# Nanobody designs against a DUF1795 domain-containing protein from Planctomycetales

Target sequence: MPVVCELPGARFEYPENWELEDASQQQTAQVTVLAPGTGMWQITQHPANAEAEPLFDEAIAALRKEYREIEVLPATDALEGRELTGFDVNFFYLDLVVSIWLRAVPTPQGLYMVMCQAEDRELQQVGPVFRAMIASLLRSLPK

Starting nanobody (the binder), numbered sequentially along the chain: EVQLVESGGGLVQAGGSLRLSCVASGIPLSLLGNAWYRQPPGNERDWVATIIMGISFSADSVKGRFTVSRDNAKNTLYLQMNSLEPEDTATYYCWDKFGKIWGQGTLVTVSS

Computed backbone of the complex, before any changes:
């Protein structure tokens, strides 16, 4: 059974057996949902007039600074009649391959940045859930 | 060899502040998830706070009092603890989510 999380001007659904952690401060939403394994789905609110590209660049730069051989691929998702752009990032951490998906969802209440992460062997199970959570967010937005 | 080593624990009076450090060696601290846990005497290990890609969140019992942060240049995770209460007495552990690696712990004792 999915659980609903309310955000300013939006909402999303997540599995009841995943753990939601709310780090929101002062009217800035910052919410993370943890899967049982390595999976993590995170959404952060930025001002409605923020641009996504600098936020993507900042996240990618932080990863490049810490990890030598990261793979950064442009990505586009077609969900709920919308086209979301962003990046897929892959790199090694210890003996794992880590995958990160970065996406931006503009709304009147803010630019929502979504980050999904998991070790690559878990993506077959959690990847569809990550996409379903993004889709639920998109369905909640005004037309 | 990957290790997490906590420090900064000790005896502090109620209402005081303390900053714990967790230094990683053998690999950079992950941006993907580092956390603090604590184990009060005679109790289970409880989650305290987590930082992932610069976003932090904490347990309700410490929200507003404890702050997790990271200094990438020093490869160090911090826990700033303010307004300490006797129920904060515990051994505090650093944890890396992807590596599944624990530190050895640092004891914090809060006296009345």
């Amino acid at each position: 059974m999915p659980v609903v999380c309310e955000l300013p001007g939006a909402r999303f659904e997540y599995p009841e057996n995943w753990e939601l952690e709310d780090a929101s401060q002062q009217q800035t939403a910052q919410v993370t949902v943890l899967a049982p394994g390595t999976g993590m789905w995170q959404i952060t609110q930025h001002p409605a007039n923020a641009e996504a590209e600098p936020l993507f660049d900042e996240a990618i730069a932080a990863l490049r600074k810490e990890y030598r051989e990261i793979e950064v691929l442009p990505a586009t998702d077609a969900l709920e009649g919308r086209e979301l752009t962003g990046f897929d990032v892959n790199f090694f951490y210890l003996d794992l391959v880590v995958s990160i998906w970065l996406r931006a969802v503009p709304t009147p209440q803010g630019l929502y940045m979504v980050m999904c992460q998991a070790e690559d062997r878990e993506l077959q199970q959690v990847g569809p859930v990550f996409r379903a959570m993004i889709a639920s967010l998109l369905r909640s937005l005004p037309k | 060899e990957v290790q997490l080593v906590e420090s900064g624990g000790g005896l502090v009076q109620a209402g005081g502040s303390l900053r714990l450090s967790c230094v990683a060696s053998g690999i950079p601290l992950s941006l993907l998830g580092n956390a603090w846990y604590r184990q009060p005497p005679g109790n289970e290990r409880d989650w305290v706070a987590t930082i992932i890609m610069g976003i932090s969140f904490s347990a309700d019992s410490v929200k507003g009092r404890f702050t997790v942060s990271r200094d990438n240049a020093k490869n160090t995770l911090y826990l700033q603890m303010n307004s300490l209460e006797p129920e904060d007495t515990a051994t505090y552990y650093c944890w890396d989510k992807f590596g599944k690696i624990w530190g050895q712990g640092t004891l914090v004792t809060v006296s009345s």

All structures and binding outcomes here are computer predictions, untested by experiment.

## 1. L32E and I52S

What happens to binding when the starting nanobody, our first incumbent, receives L32E and I52S?

Result: It is predicted to go down. In the incumbent, CDR1 residue L32 lies against target F91 and V98 and hydrogen-bonds through its backbone to target Q117, while CDR2 residue I52 meets target M40. The variant cannot be placed confidently. Polar side chains probably suit these greasy surfaces poorly, though either mutation could be responsible.

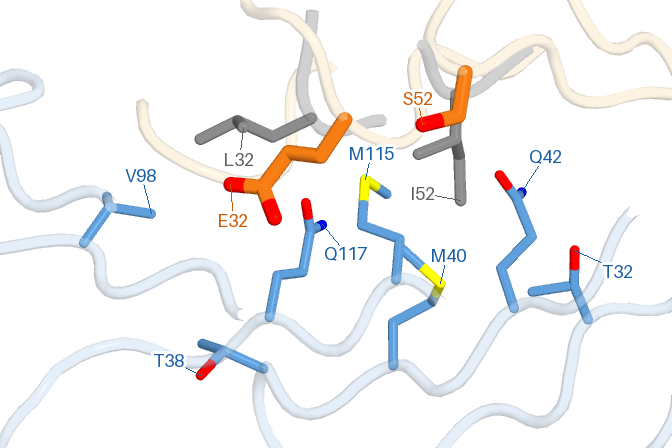
L32E and I52S laid onto the earlier pose near target M40, V98 and Q117, with old side chains gray, new ones orange and target residues blue. Only one of the repeated predictions is pictured each time, with dashes for its possible hydrogen bonds; the text follows the consensus of the predictions, so the two can differ.

## 2. P28M and F57H

Do P28M and F57H weaken or strengthen the association with the target?

Result: They weaken it in the model. Binder P28, in CDR1, only grazes target E66 and Y93, while F57, in CDR2, covers target E21, A23 and T32. No reliable pose emerges for the variant. Losing proline may loosen the loop, and histidine offers a smaller, more polar ring, but these effects cannot be separated.

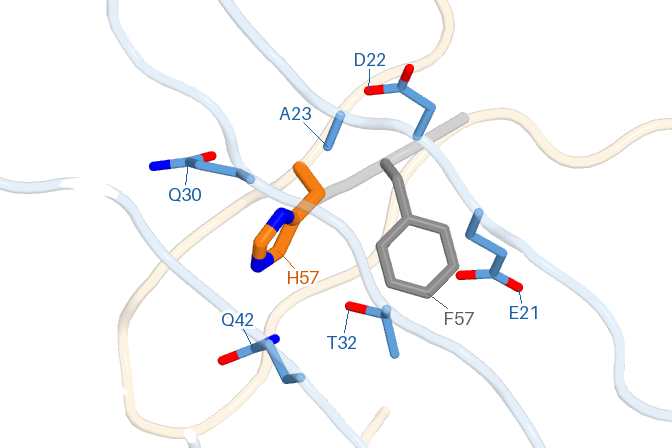
F57H near target E21, A23 and T32.

## 3. L32F and D96K

Are L32F and D96K a gain-of-affinity pair?

Result: No, predicted affinity falls. Binder L32 sits against target F91 and V98, and D96, in CDR3, hydrogen-bonds to target Y93. Phenylalanine might crowd the first site, and lysine cannot accept a hydrogen bond as aspartate does. Without a dependable pose, both explanations remain guesses.

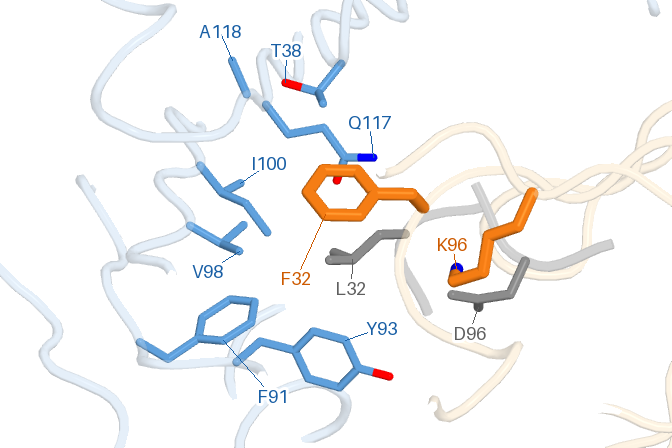
L32F and D96K near target F91, Y93 and V98.

## 4. L31I

What happens to binding in the L31I variant?

Result: It likely stays put. In CDR1, leucine and isoleucine both rest on target helix residues A62, L63 and E66. The backbone hydrogen bond to target Y67 disappears, while binder N72 gains one to target E66 and binder F57 reaches target D22. These changes may offset each other, and the incumbent stays.

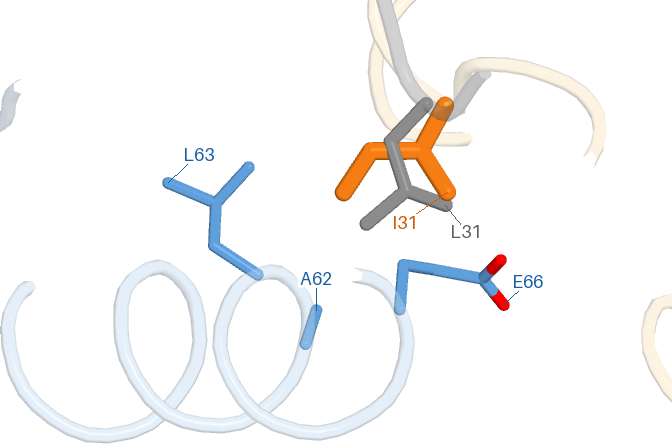
L31I beside target A62, L63 and E66.

## 5. F98M

Does F98M weaken or strengthen the association?

Result: It greatly strengthens the predicted association. In CDR3, methionine keeps phenylalanine's contacts with target T38, Y93, L96, V98, Q117 and E119, giving up only A118. Binder L32 now also reaches target Y67 and Y93, and binder N72 hydrogen-bonds to target E66, although binder I55 leaves target T44.

A flexible side chain may fit this partly hydrophobic site better than a rigid ring, letting CDR1 settle nearby. This design becomes the incumbent.

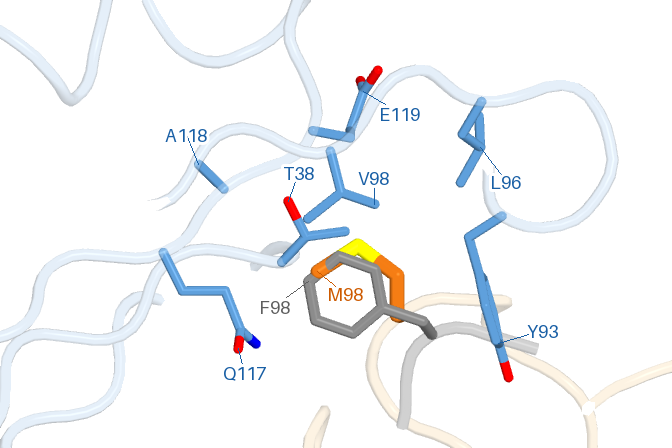
F98M among target T38, Y93, L96, V98 and Q117.

## 6. I52V and M98F

Is I52V with M98F a gain-of-affinity combination?

Result: No, computed affinity drops sharply. Binder V52 still touches target M40, and F98 meets the same target residues as M98. A salt bridge between binder K100 and target E122 is lost. The nearly unchanged contacts explain little, but design 5 makes the returning phenylalanine the main suspect. Valine's share is unknown.

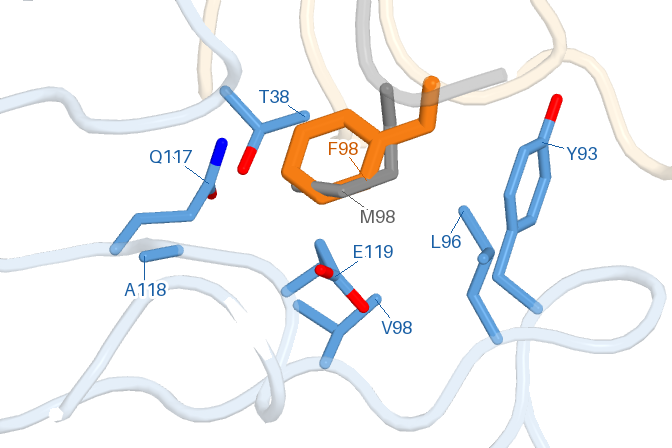
M98F among target T38, Y93, L96 and V98.

## 7. I55R and K100Q

What happens to binding with I55R and K100Q?

Result: It likely goes up. In CDR2, I55 lies against target Q30 and Q42, whereas R55 forms a salt bridge with target E58. In CDR3, Q100 trades lysine's salt bridge to target E122 for a hydrogen bond to the backbone of target G37.

Binder framework residues Y37 and W47 also gain hydrogen bonds to target E21, while binder F57 loses target E21 and L34, and binder L32 loses target Y93. The new polar pairings plausibly outweigh the losses, but neither mutation can take the credit alone. Both enter the incumbent.

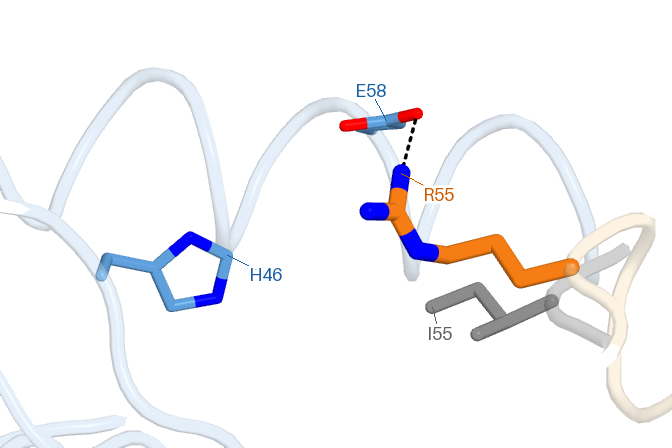
I55R near target H46 and E58, with the old binder laid onto the new pose.

## 8. G33L and S58T

Do G33L and S58T weaken or strengthen the association?

Result: They are predicted to strengthen it. In CDR1, G33 has no steady contact, and L33 only brushes target T32, L34 and M40. In CDR2, serine and threonine alike just skim target D22 and A23.

The larger changes lie elsewhere in CDR1. Binder P28 settles on target Y93, while S30 moves from that residue to target E66 and hydrogen-bonds to target Y67. Binder L32 loses target Q117. Replacing a flexible glycine may reshape the loop, though this is not tested alone. Both mutations join the incumbent.

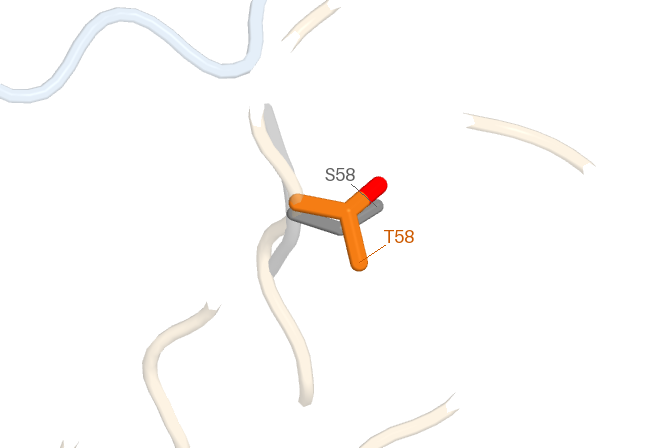
S58T, with no target residue close enough to be drawn.

## 9. L32A

Is L32A a gain-of-affinity substitution?

Result: No, it greatly reduces predicted affinity. Binder L32 now rests on the rings of target F91 and Y93, whereas alanine makes only glancing contact with target Y67 and Q117. Binder P28 also loses its packing on target Y93, and binder S30 lets go of target Y67. Although binder L33 gains target M40, leucine's bulk at 32 appears necessary to fill the aromatic patch and brace the loop.

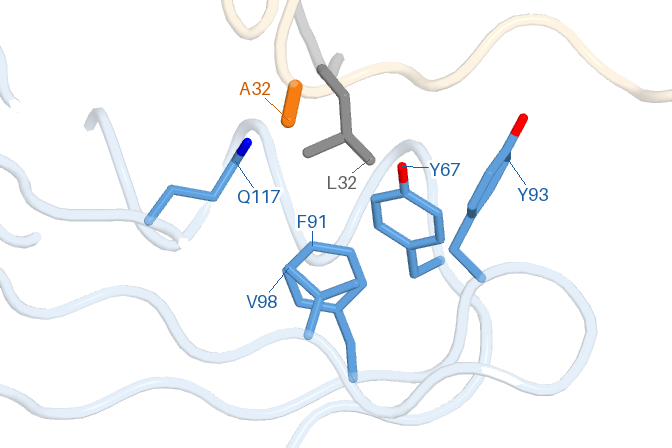
L32A near target Y67, F91, Y93 and Q117.

## 10. L31K

What happens to binding in the L31K variant?

Result: It is expected to stay about the same. Binder L31 touches target A62, L63, E66 and Y67, and lysine keeps only E66. The backbone hydrogen bond to target Y67 passes from binder position 31 to S30, and binder L32 regains target Q117. Such rearrangement, perhaps helped by lysine's charge near a glutamate, may compensate for the lost packing. The incumbent keeps leucine.

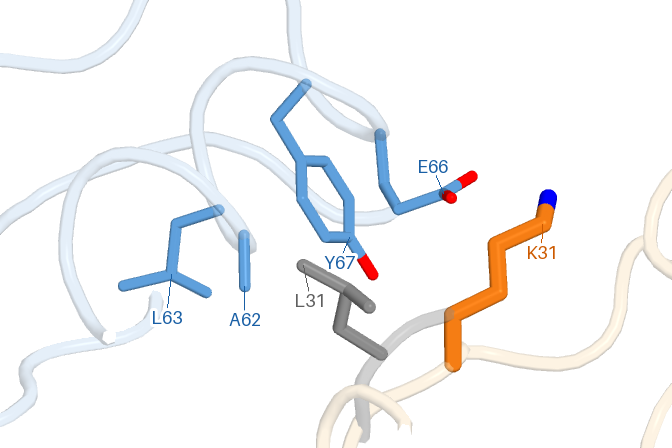
L31K beside target A62, L63, E66 and Y67.

## 11. L31Y and D96Y

Do L31Y and D96Y weaken or strengthen the association?

Result: They weaken it greatly in the prediction. Binder L31 lies along the target helix, while D96 by now has only marginal contact with target Y93. The variant has no trustworthy pose. Position 31 tolerates isoleucine and lysine, but a large ring there, at 96, or at both may be too bulky.

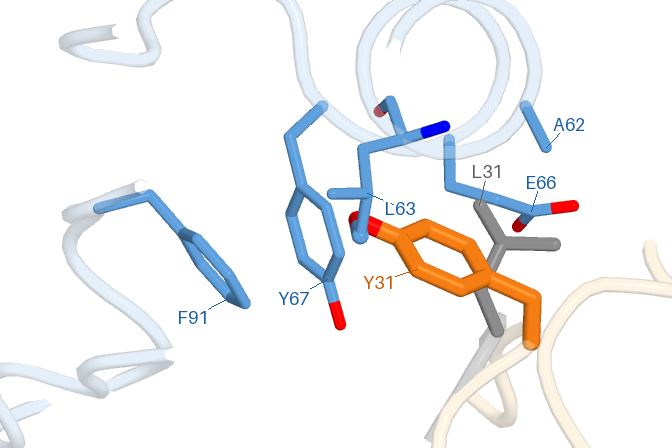
L31Y near target L63, E66, Y67 and F91.

## 12. P28L and L31I

Are P28L and L31I a gain-of-affinity pair?

Result: No, modelled affinity declines. Binder L28 keeps proline's backbone hydrogen bond to target Y93 but loses its packing on target Y93 and L94. Binder I31 keeps leucine's contacts except target A62. Nearby, binder S30 and L32 shift partners. Since L31I alone is neutral on an earlier incumbent, losing the rigid proline is the likelier cause.

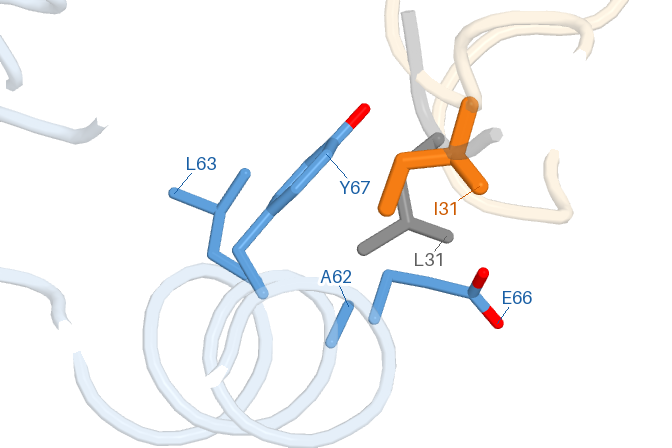
L31I beside target A62, L63, E66 and Y67.

## 13. L33Y and M98H

What happens to binding with L33Y and M98H?

Result: It likely goes down a long way. Binder L33 sits at the edge of target T32, L34 and M40, while M98 nestles among target T38, Y93, L96, V98 and Q117. The model finds no convincing placement for the variant. Histidine puts a rigid, polar ring where methionine does well, and tyrosine may be too large at 33. Either could account for the drop.

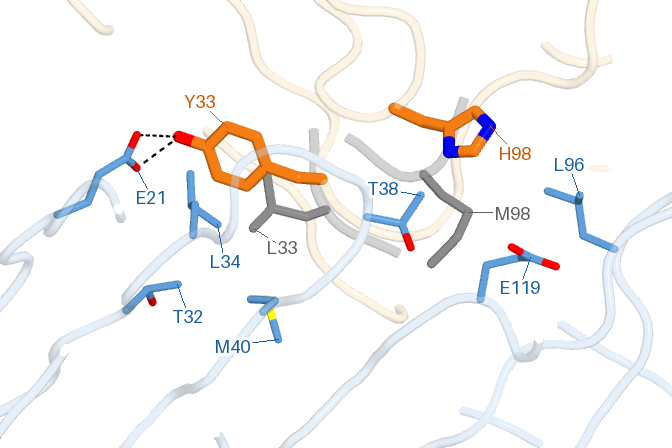
M98H and L33Y near target T32, L34, T38, M40 and L96.

## 14. M98F and Q100K

Do M98F and Q100K weaken or strengthen the association?

Result: They markedly weaken the computed association. Both restore starting residues. Binder F98 loses target L96 and adds A118 and E119. Binder K100 gives up glutamine's contact with target G37 and only grazes target T38 and E122. In CDR1, P28 loses its packing on target Y93, and S30 its hydrogen bond to target Y67. This agrees with designs 5 and 6 in disfavoring phenylalanine at 98, though lysine may contribute.

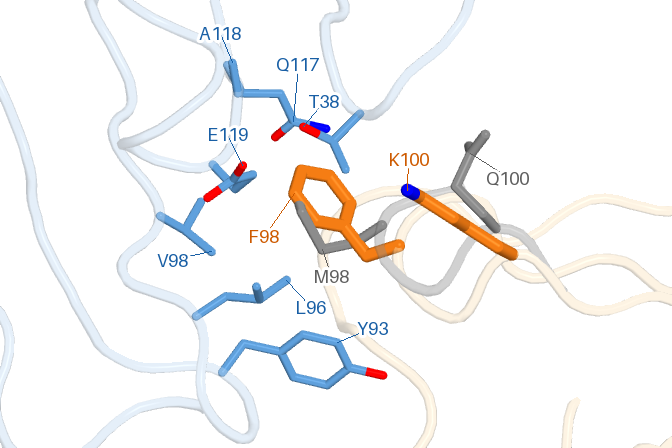
M98F and Q100K near target T38, Y93, L96 and E119.

## 15. M53F

Is M53F a gain-of-affinity substitution?

Result: No, it reduces predicted affinity. In CDR2, phenylalanine keeps methionine's contacts with target A59, L63 and M115 and adds target I100. Binder L33 gains target M40, but binder S30 loses its packing on target Y67, and binder F57 leaves target Q42. The ring may wedge its neighbors out of place, so touching more residues need not mean fitting better.

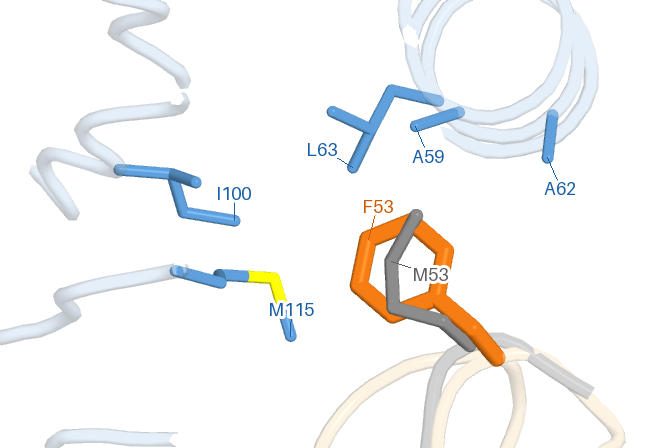
M53F among target A59, L63, I100 and M115.

## The final design

Design 8 is the best overall. It carries G33L, I55R, S58T, F98M and K100Q, has a confidently modelled interface, and is predicted to bind far better than the start.

Final sequence: EVQLVESGGGLVQAGGSLRLSCVASGIPLSLLLNAWYRQPPGNERDWVATIIMGRSFTADSVKGRFTVSRDNAKNTLYLQMNSLEPEDTATYYCWDKMGQIWGQGTLVTVSS

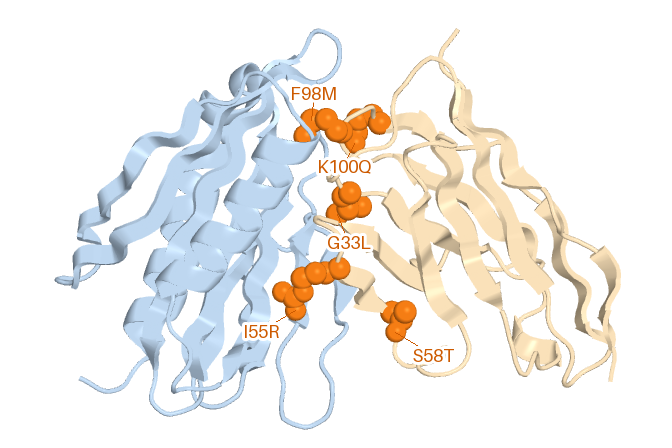
The whole final complex, with the target pale blue, the binder pale orange and side chains that differ from the start as orange spheres.

## What this target wants from a binder

The predictions favor flexible, nonpolar side chains on the target's hydrophobic patches. The clearest cases are binder M98 against target Y93, L96 and V98, binder L32 against target F91 and Y93, and binder M53 against target A59, L63 and M115. Proline appears preferable at binder 28, beside target Y93 and L94. Binder 31 is more forgiving, accepting leucine, isoleucine or lysine along the helix. Binder I52 and F57 add packing, though neither is tested alone.

Polar groups complete the modelled interface. Binder S30 hydrogen-bonds to target Y67, binder Y37, W47 and T50 to target E21, and binder K97 to the backbone of target A35, G37 and G39. The pairs R55 with Q100 and L33 with T58 are favored only as pairs, and the R55 salt bridge is not among the final model's main contacts.

The predictions argue against phenylalanine at binder 53 or 98 and against shrinking 32 to alanine. More tentatively, because the mutations come in pairs, they also disfavor polar residues at 32 or 52, histidine at 57 or 98, lysine at 96, and new aromatic rings at 31, 32, 33 or 96.